Designing a minibinder against NifB

This site on the FeMo cofactor biosynthesis protein NifB poses a mixed chemical problem. Its strands and helices present hydrophobic side chains among acidic and basic ones, so a binder must cover nonpolar surface while accommodating charges of both signs. All structures and outcomes described here come from prediction, and none from experiment.

Target sequence: MSFKVAIASSDGENVNQHFGKADHFLIFEIDDGNYKFLESRSIVPSCGGEETIDHTREQTMKLISDVKAVLVSNIGPQPIETLIANNIVPYMTSMNIDDALKELISLKKFKD

Starting binder, 73 residues: SMRELEERLVELFEREELSKLPRFHSREGRYRFYDRRSRDFVEVYFNPALGRVEFRGGAEAVERFRRLYEELQ

Here is the predicted structure of the unmutated complex.
């Protein structure tokens, strides 16, 4: 009955970050047509190691492995395929967070 | 109507595992779909001023989506 959604936002008000550029995600819980904010999850920067796109994506996938959907302003083909393979649905939008969550809830795609 | 056509096309394109949330207000009729076959994007605009659908994006994805649209006509 409940599931989690990750949102890429830099201002806490709008879906405004590219999936590959986001350094944190806002996690919301959806339950019976309502939503509530749970937490912010951050990608841990490496100070003494080499960082690549593959390492950042791996960290991101671990960070949001428990969500059913991720809302971003943009996303490329490779991350889309990775998310789908992990049963996470990517959504591209530039709405504010409240409107985006209400629209997602109205789609009713995540019933058990 | 244009709204009914929009709804039918979105349903048809959805079986191709596309991202379907509009990036713009739905009144403007703009959608961006991911074509998993070509791994490219197609933007679909339901243009109210011209009363027609416009396609932009990767050539293979556009051709595939345009053909699906023409089959609905």
């Amino acid at each position: 009955m409940s599931f989690k959604v990750a949102i890429a936002s830099s201002d806490g008000e709008n879906v405004n970050q590219h999936f590959g550029k986001a350094d944190h995600f806002l996690i919301f819980e959806i339950d019976d047509g309502n939503y509530k904010f749970l937490e912010s999850r951050s990608i841990v920067p490496s100070c003494g190691g080499e960082e690549t796109i593959d390492h950042t994506r791996e960290q991101t996938m671990k960070l949001i492995s428990d969500v059913k959907a991720v809302l971003v302003s943009n996303i490329g083909p490779q991350p889309i395929e990775t998310l789908i393979a992990n049963n996470i649905v990517p959504y591209m939008t530039s709405m504010n967070i409240d409107d985006a969550l209400k629209e997602l809830i109205s789609l009713k795609k995540f019933k058990d | 109507s244009m709204r009914e056509l929009e709804e039918r096309l979105v349903e048809l394109f959805e079986r191709e595992e596309l991202s379907k949330l509009p990036r713009f207000h739905s009144r403007e009729g703009r959608y961006r779909f991911y074509d998993r076959r070509s791994r490219d994007f197609v933007e679909v605009y339901f243009n109210p001023a011209l009363g027609r659908v416009e396609f932009r994006g990767g050539a293979e994805a556009v051709e595939r989506f345009r053909r699906l649209y023409e089959e609905l006509q």

At the start, the binder's first strand rests Leu21 on the target's Tyr91 and Met92, and its second brings Arg32 to Met92. The binder's Tyr34, Arg36 and Phe41 face a target helix bearing Pro77, Ile80, Glu81 and Ile84. Each round changes the incumbent, the best design so far, and is compared with it.

Round 1. The binder's first strand takes glycine in place of Ser19, which has no stable contact, and methionine in place of Leu21, which lies against the target's Tyr91 and Met92. Predicted binding is essentially unchanged, and the incumbent stays. The binder shifts, and neither new residue keeps a lasting contact, suggesting that the leucine's packing is dispensable at this stage.

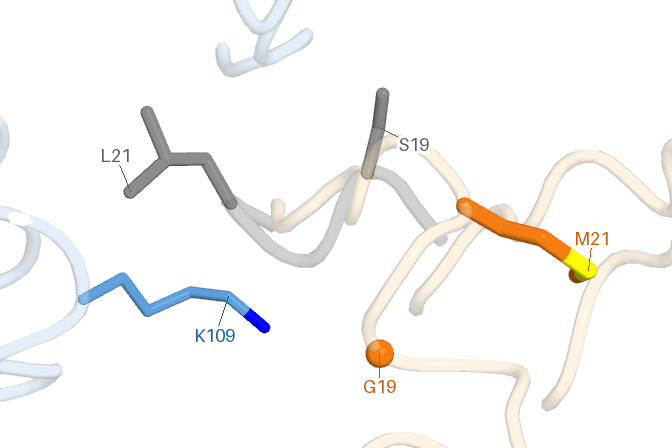
Methionine for Leu21 and glycine for Ser19 are shown with target Lys109, with old side chains in gray, new ones in orange and the target's in blue. Dashes in these pictures mark polar contacts in a single prediction; the text goes by what most predictions agree on, which may be fewer bonds.

Round 2. The same strand takes valine in place of Pro22, which grazes the target's Met92, Thr93 and Glu103. The substitution is expected to enhance affinity, and this design becomes the incumbent. Val22 packs against Met92 and forms a backbone-to-backbone hydrogen bond with it. Proline lacks an amide hydrogen, whereas valine has one and suits extended conformations, so the two strands probably pair more readily.

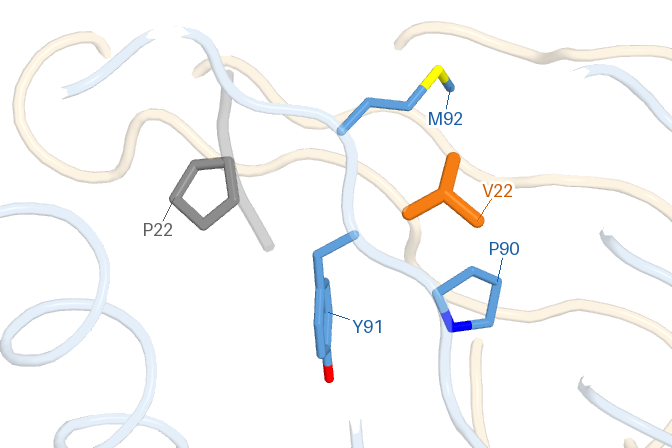
Valine for Pro22 is shown with target Pro90, Tyr91 and Met92.

Round 3. Serine goes in place of the binder's Arg32, a second-strand residue now only brushing target Met92, and glycine in place of Phe41, which reaches from the third strand to target Pro77 and Ile80. Predicted binding is much weaker, and the variant is dropped. No reliable bound arrangement emerges. Removing the ring plausibly uncovers a hydrophobic patch, though either substitution could be responsible.

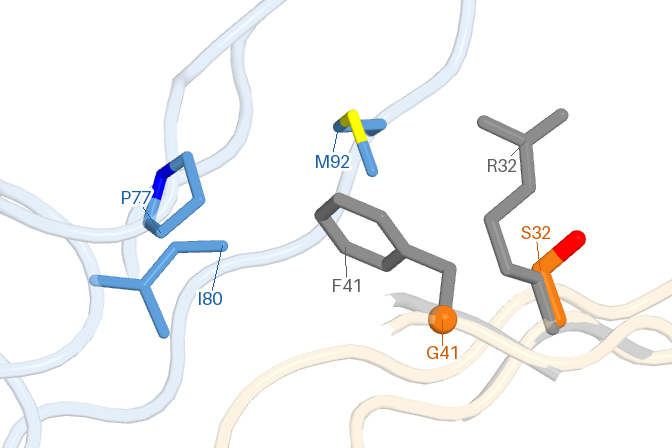
Glycine for Phe41 and serine for Arg32 are shown with target Pro77, Ile80 and Met92.

Round 4. The binder receives arginine in place of Glu14, on its first helix, and lysine in place of the loop residue Arg36. Glu14 forms a salt bridge with target Lys109, while Arg36 forms one with Glu81 and leans on Ile84. The pair is expected to reduce affinity sharply and is discarded. The complex is too uncertain to read, but arginine facing Lys109 would turn attraction into repulsion. The lysine's share is unknown.

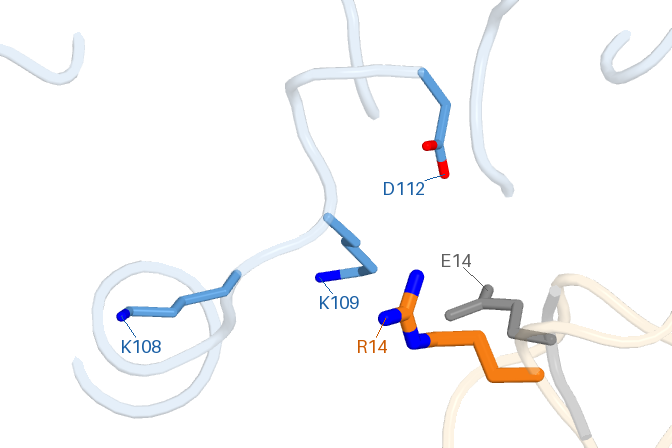
Arginine for Glu14 is shown with target Lys108, Lys109 and Asp112.

Round 5. The third strand takes isoleucine in place of Arg39, which sits at the fringe of the target's Pro77 and Glu81. The incumbent stands, because predicted binding is far weaker. The variant has no dependable placement, and such light contacts do not explain so large a loss. A positive charge near Glu81 may matter even without close packing.

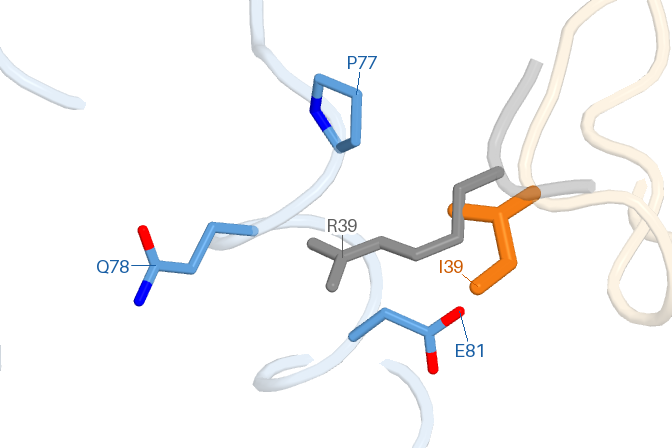
Isoleucine for Arg39 is shown with target Pro77, Gln78 and Glu81.

Round 6. Aspartate goes in place of the binder's Phe41, which covers target Pro77 and Ile80, and serine in place of Pro48, a loop residue with no persistent contact. A large drop in affinity is expected, and neither is kept. The binding geometry is unresolved. A carboxylate against nonpolar surface is the likelier cause, although this pair cannot separate the two effects.

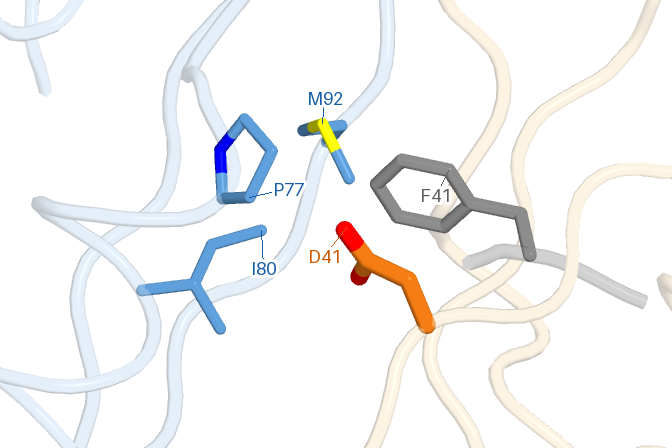
Aspartate for Phe41 is shown with target Pro77, Ile80 and Met92.

Round 7. The binder carries tryptophan in place of Arg36, the loop residue that pairs with target Glu81 and rests on Ile84. Predicted binding is weaker, so arginine stays. The new ring cannot be located with confidence. It could in principle cover Ile84, but it offers Glu81 no countercharge, which may account for the loss.

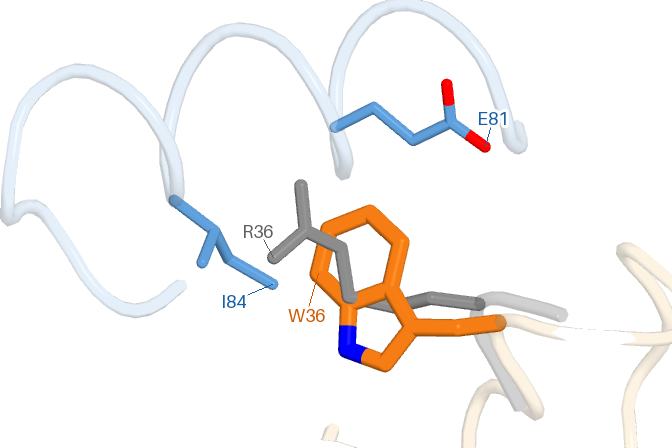
Tryptophan for Arg36 is shown with target Glu81 and Ile84.

Round 8. The first strand takes tyrosine in place of Phe24, which nestles against the target's Tyr91, Glu103 and Leu107. Expected affinity is about the same, and phenylalanine is retained. Tyr24 packs on Tyr91, Glu103 and Leu104 and hydrogen-bonds to the backbone of Ala100 and Leu104, while binder Arg23 settles against Met92. The new hydrogen bonds may merely repay the cost of taking a hydroxyl out of water.

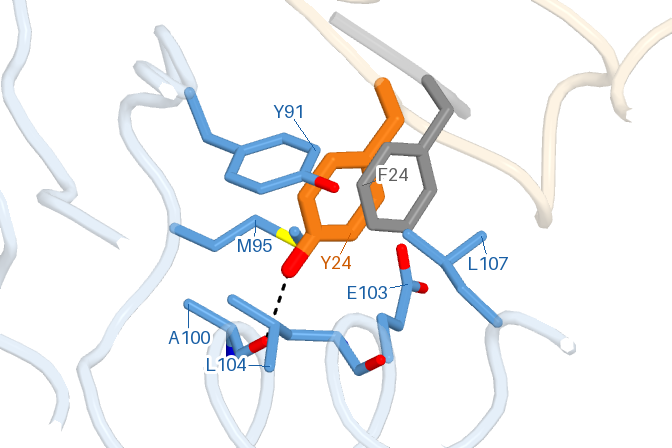
Tyrosine for Phe24 is shown with target Tyr91, Met95, Ala100, Glu103, Leu104 and Leu107.

Round 9. The second strand takes phenylalanine in place of Tyr34, which lies across the target's Pro77, Ile80 and Glu81 and hydrogen-bonds to that glutamate. The substitution is expected to reduce affinity greatly and is rejected. No trustworthy complex results. Since only the hydroxyl is removed, its bond to Glu81 is probably central to holding the binder on this helix.

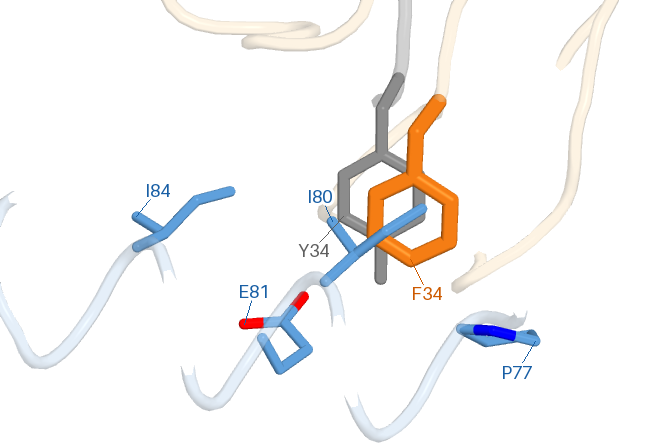
Phenylalanine for Tyr34 is shown with target Pro77, Ile80, Glu81 and Ile84.

Round 10. The third strand receives methionine in place of Arg39, in light contact with target Pro77 and Glu81, and leucine in place of Phe41, packed on Pro77 and Ile80. Predicted binding weakens, and the incumbent remains. The variant's position is uncertain. Losing the charge near Glu81 would fit round 5, but leucine may also fit less well than the ring.

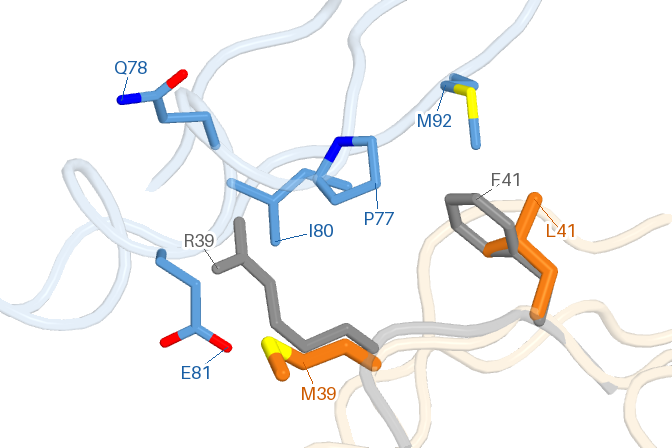
Methionine for Arg39 and leucine for Phe41 are shown with target Pro77, Gln78, Ile80, Glu81 and Met92.

Round 11. Aspartate goes in place of the binder's Leu21, which in the incumbent skims the target's Val89, Pro90, Tyr91 and Leu107. This is expected to reduce affinity and is not adopted. The binder moves, leaving Asp21 loosely beside Val89, Pro90 and Lys109. Binder Val22 gains packing on Pro90, and Arg23 gains packing on Tyr91 and a salt bridge to Glu103. These gains apparently do not offset a charge in largely nonpolar surroundings.

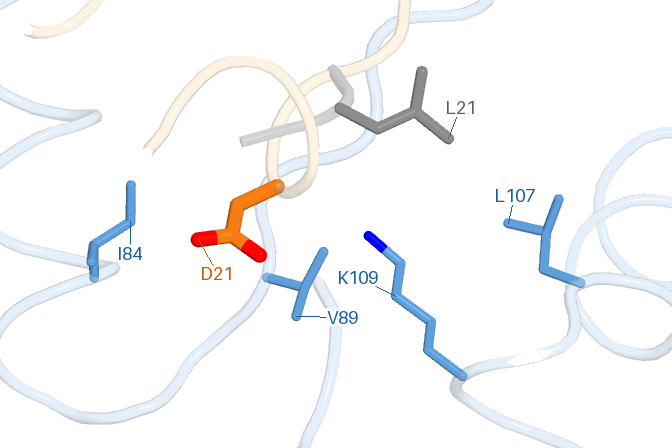
Aspartate for Leu21 is shown with target Ile84, Val89, Leu107 and Lys109.

Round 12. The binder takes proline in place of Glu14, valine in place of both Leu21 and Phe24, and phenylalanine in place of the loop residue Ser26. On the target, Glu14 pairs with Lys109, Leu21 grazes the surface around Tyr91, Phe24 packs on Tyr91, Glu103 and Leu107, and Ser26 hydrogen-bonds to Glu103. Predicted binding is weaker, and the set is abandoned. With no clear bound structure, the lost charge, ring and hydroxyl are all suspects, as is proline in a helix.

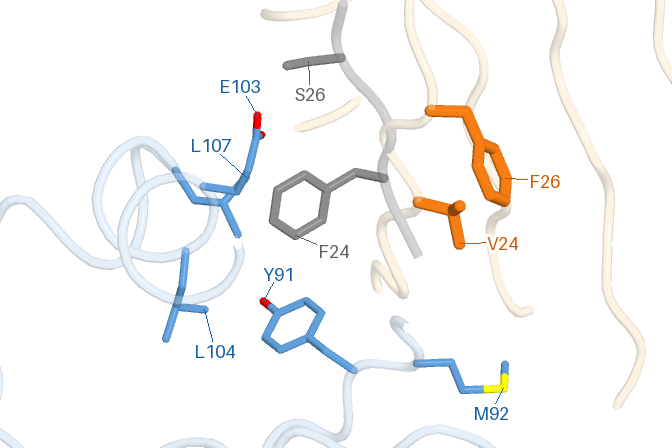
Valine for Phe24 and phenylalanine for Ser26 are shown with target Tyr91, Met92, Glu103, Leu104 and Leu107.

Round 13. Aspartate in place of the binder's Phe41, the ring over target Pro77 and Ile80, now comes alone. Predicted binding is much weaker, so the incumbent holds. Again the binder has no definite placement. This substitution suffices to explain round 6, probably because a short, charged side chain leaves the patch uncovered and is costly to bury.

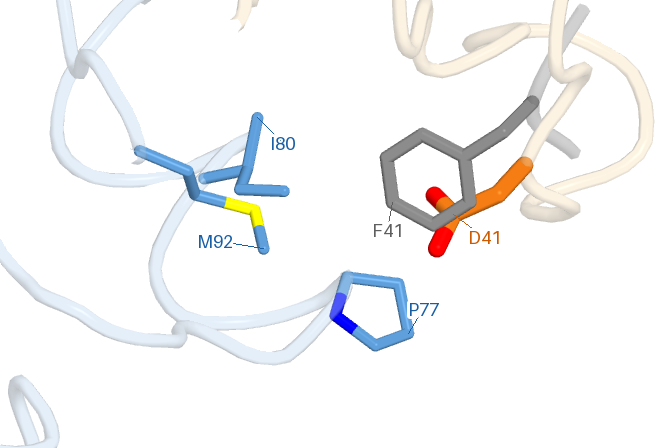
Aspartate for Phe41 is shown with target Pro77, Ile80 and Met92.

Round 14. Lysine goes in place of the binder's Glu14, the partner of target Lys109, and histidine in place of Val22, which packs and pairs with Met92. Together they are expected to reduce affinity, and both are set aside. The new contacts cannot be assigned. Repulsion from Lys109 is plausible, as is a poorer fit of histidine against Met92.

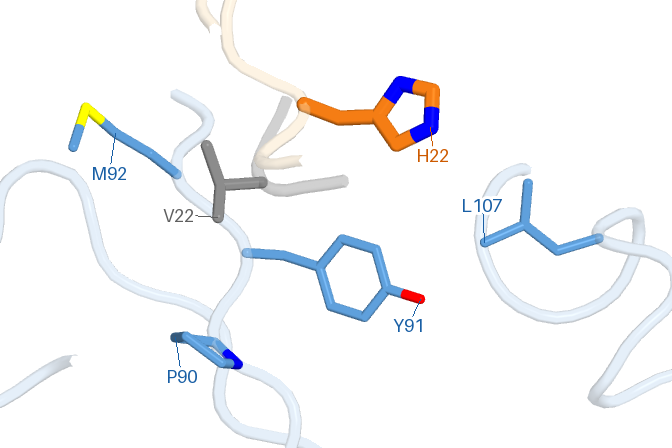
Histidine for Val22 is shown with target Pro90, Tyr91, Met92 and Leu107.

Round 15. The binder takes aspartate in place of Arg32, which brushes target Met92, and histidine in place of Arg39, at the edge of Pro77 and Glu81. Expected affinity falls steeply, and both arginines stay. No convincing complex forms in the prediction. Histidine is shorter than arginine and mostly neutral, so Glu81 may again lack a partner, though the new acid near Met92 could also contribute.

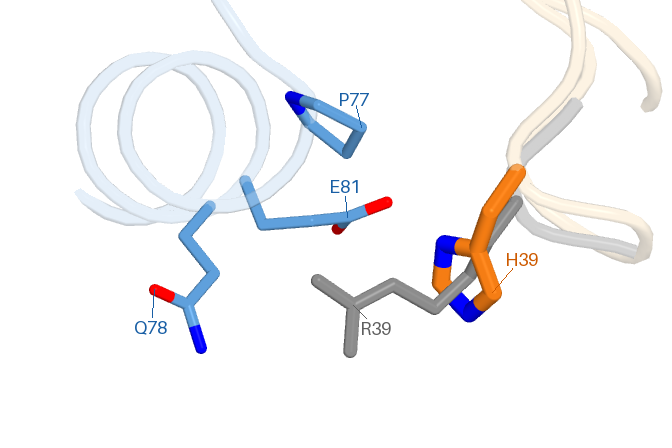
Histidine for Arg39 is shown with target Pro77, Gln78 and Glu81.

Round 16. The first strand takes glycine in place of Arg23, which lightly touches target Ser73 and Met92, and aspartate in place of His25, which has no stable contact. Predicted binding is much stronger, making this the incumbent. Gly23 grazes Tyr91 and Met92, and Asp25 packs on Met95, despite lying near the like-charged Glu103. Binder Glu7 gains packing on Lys108 and a salt bridge to Lys111, and Ser26 gains a backbone hydrogen bond with Glu103. Shedding a bulky side chain may let the binder seat better, but neither substitution is tested alone.

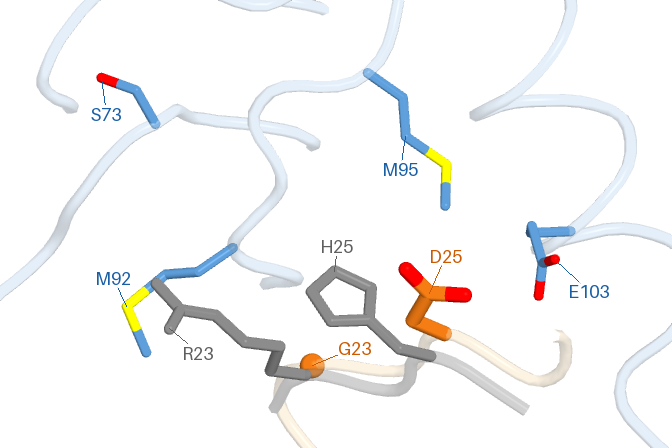
Aspartate for His25 and glycine for Arg23 are shown with target Ser73, Met92, Met95 and Glu103.

Round 17. The first helix takes arginine in place of Glu7, which lies against target Lys108 and pairs with Lys111. Predicted binding is comparable, and glutamate is kept. Arg7 finds no steady partner. Binder Phe24 leaves Leu107 but gains backbone hydrogen bonds with Met92 and Thr93 and packs on Thr93. Asp25 moves away from Glu103, and Arg36 loses Ile84. These gains and losses may cancel.

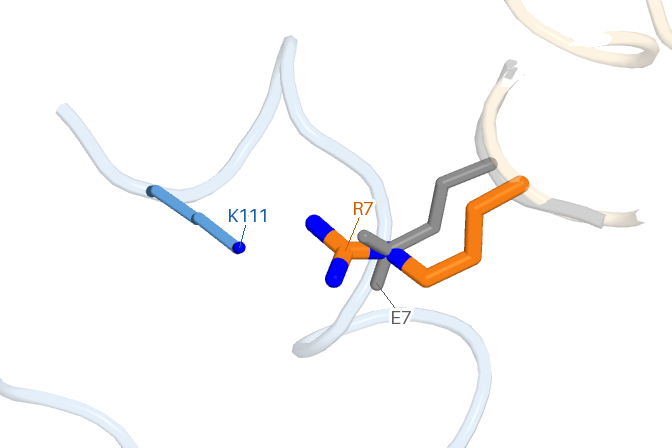
Arginine for Glu7 is shown with target Lys111.

Round 18. The binder receives glutamate in place of Leu18, serine in place of Lys20, methionine in place of Phe41 and aspartate in place of Glu43. Leu18, in a loop, and Glu43, on the third strand, make no lasting contact. The first strand's Lys20 packs on target Ile84, and Phe41 on Pro77, Ile80 and Met92. The combination is expected to enhance affinity and becomes the incumbent. Glu18 and Asp43 remain free, Ser20 grazes Ile84, and Met41 packs on Met92. Binder Arg3 gains a hydrogen bond to Ser106, and Phe24 gains backbone bonds with Met92 and Thr93. Glu7 loses its packing on Lys108, and Asp25 withdraws from Met95 and Glu103. Closer strand pairing and less repulsion may help, but no single substitution can be credited.

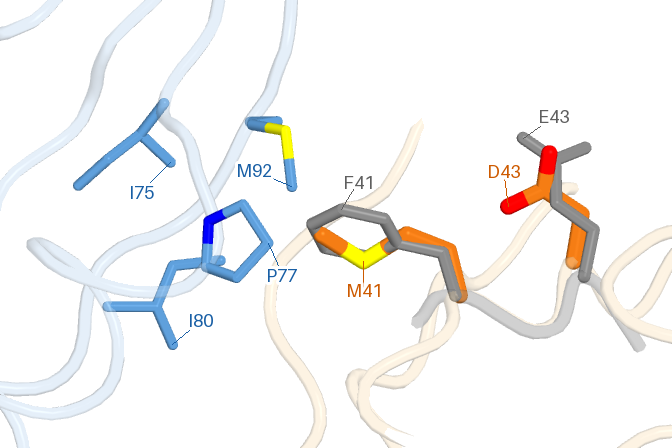
Methionine for Phe41 and aspartate for Glu43 are shown with target Ile75, Pro77, Ile80 and Met92.

The best design overall combines the substitutions of rounds 2, 16 and 18. Its predicted binding is much stronger than the starting binder's, and its interface is modelled with confidence.

Final binder: SMRELEERLVELFEREEESSLVGFDSREGRYRFYDRRSRDMVDVYFNPALGRVEFRGGAEAVERFRRLYEELQ

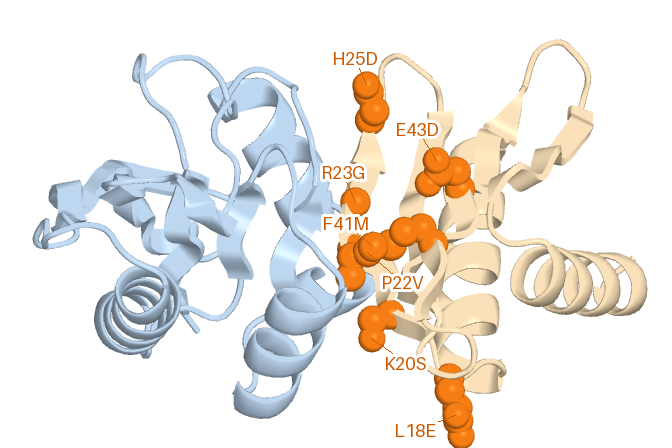
The final complex shows the target in pale blue, the binder in pale orange and the side chains that differ from the start as orange spheres.

The predictions favor a binder that pairs its first strand with the target's backbone at Met92 and Thr93, using binder positions 22 and 24. Valine is preferred to proline at 22. An aromatic ring at 24, either phenylalanine or tyrosine, suits the pocket around target Tyr91, Ala100, Glu103 and Leu104. Position 21 is better nonpolar, against Tyr91 and Leu107. Glycine at 23 and aspartate at 25 are favored as a pair.

On the target helix bearing Pro77, Ile80 and Glu81, the predictions favor binder Tyr34 with its hydroxyl, and arginines at 36 and 39. Arg39 forms the salt bridge to Glu81 in the final design, where Arg36 no longer makes a steady contact. Position 41 appears to need a sizeable hydrophobic side chain, and Met41 joins Val22 and Arg32 around target Met92.

At the rim, the modelled charges are complementary. Binder Glu7, Glu11 and Glu14 meet target Lys111, Lys108 and Lys109 respectively, and Arg3 meets Glu103, while Arg27 hydrogen-bonds to Ser94. The acid at 7 seems dispensable, whereas every variant replacing Glu14 has weaker predicted binding, though always alongside other substitutions. The clearest changes to avoid, on these predictions, are aspartate at 21 or 41, loss of the Tyr34 hydroxyl, and hydrophobic replacements for the arginines near Glu81.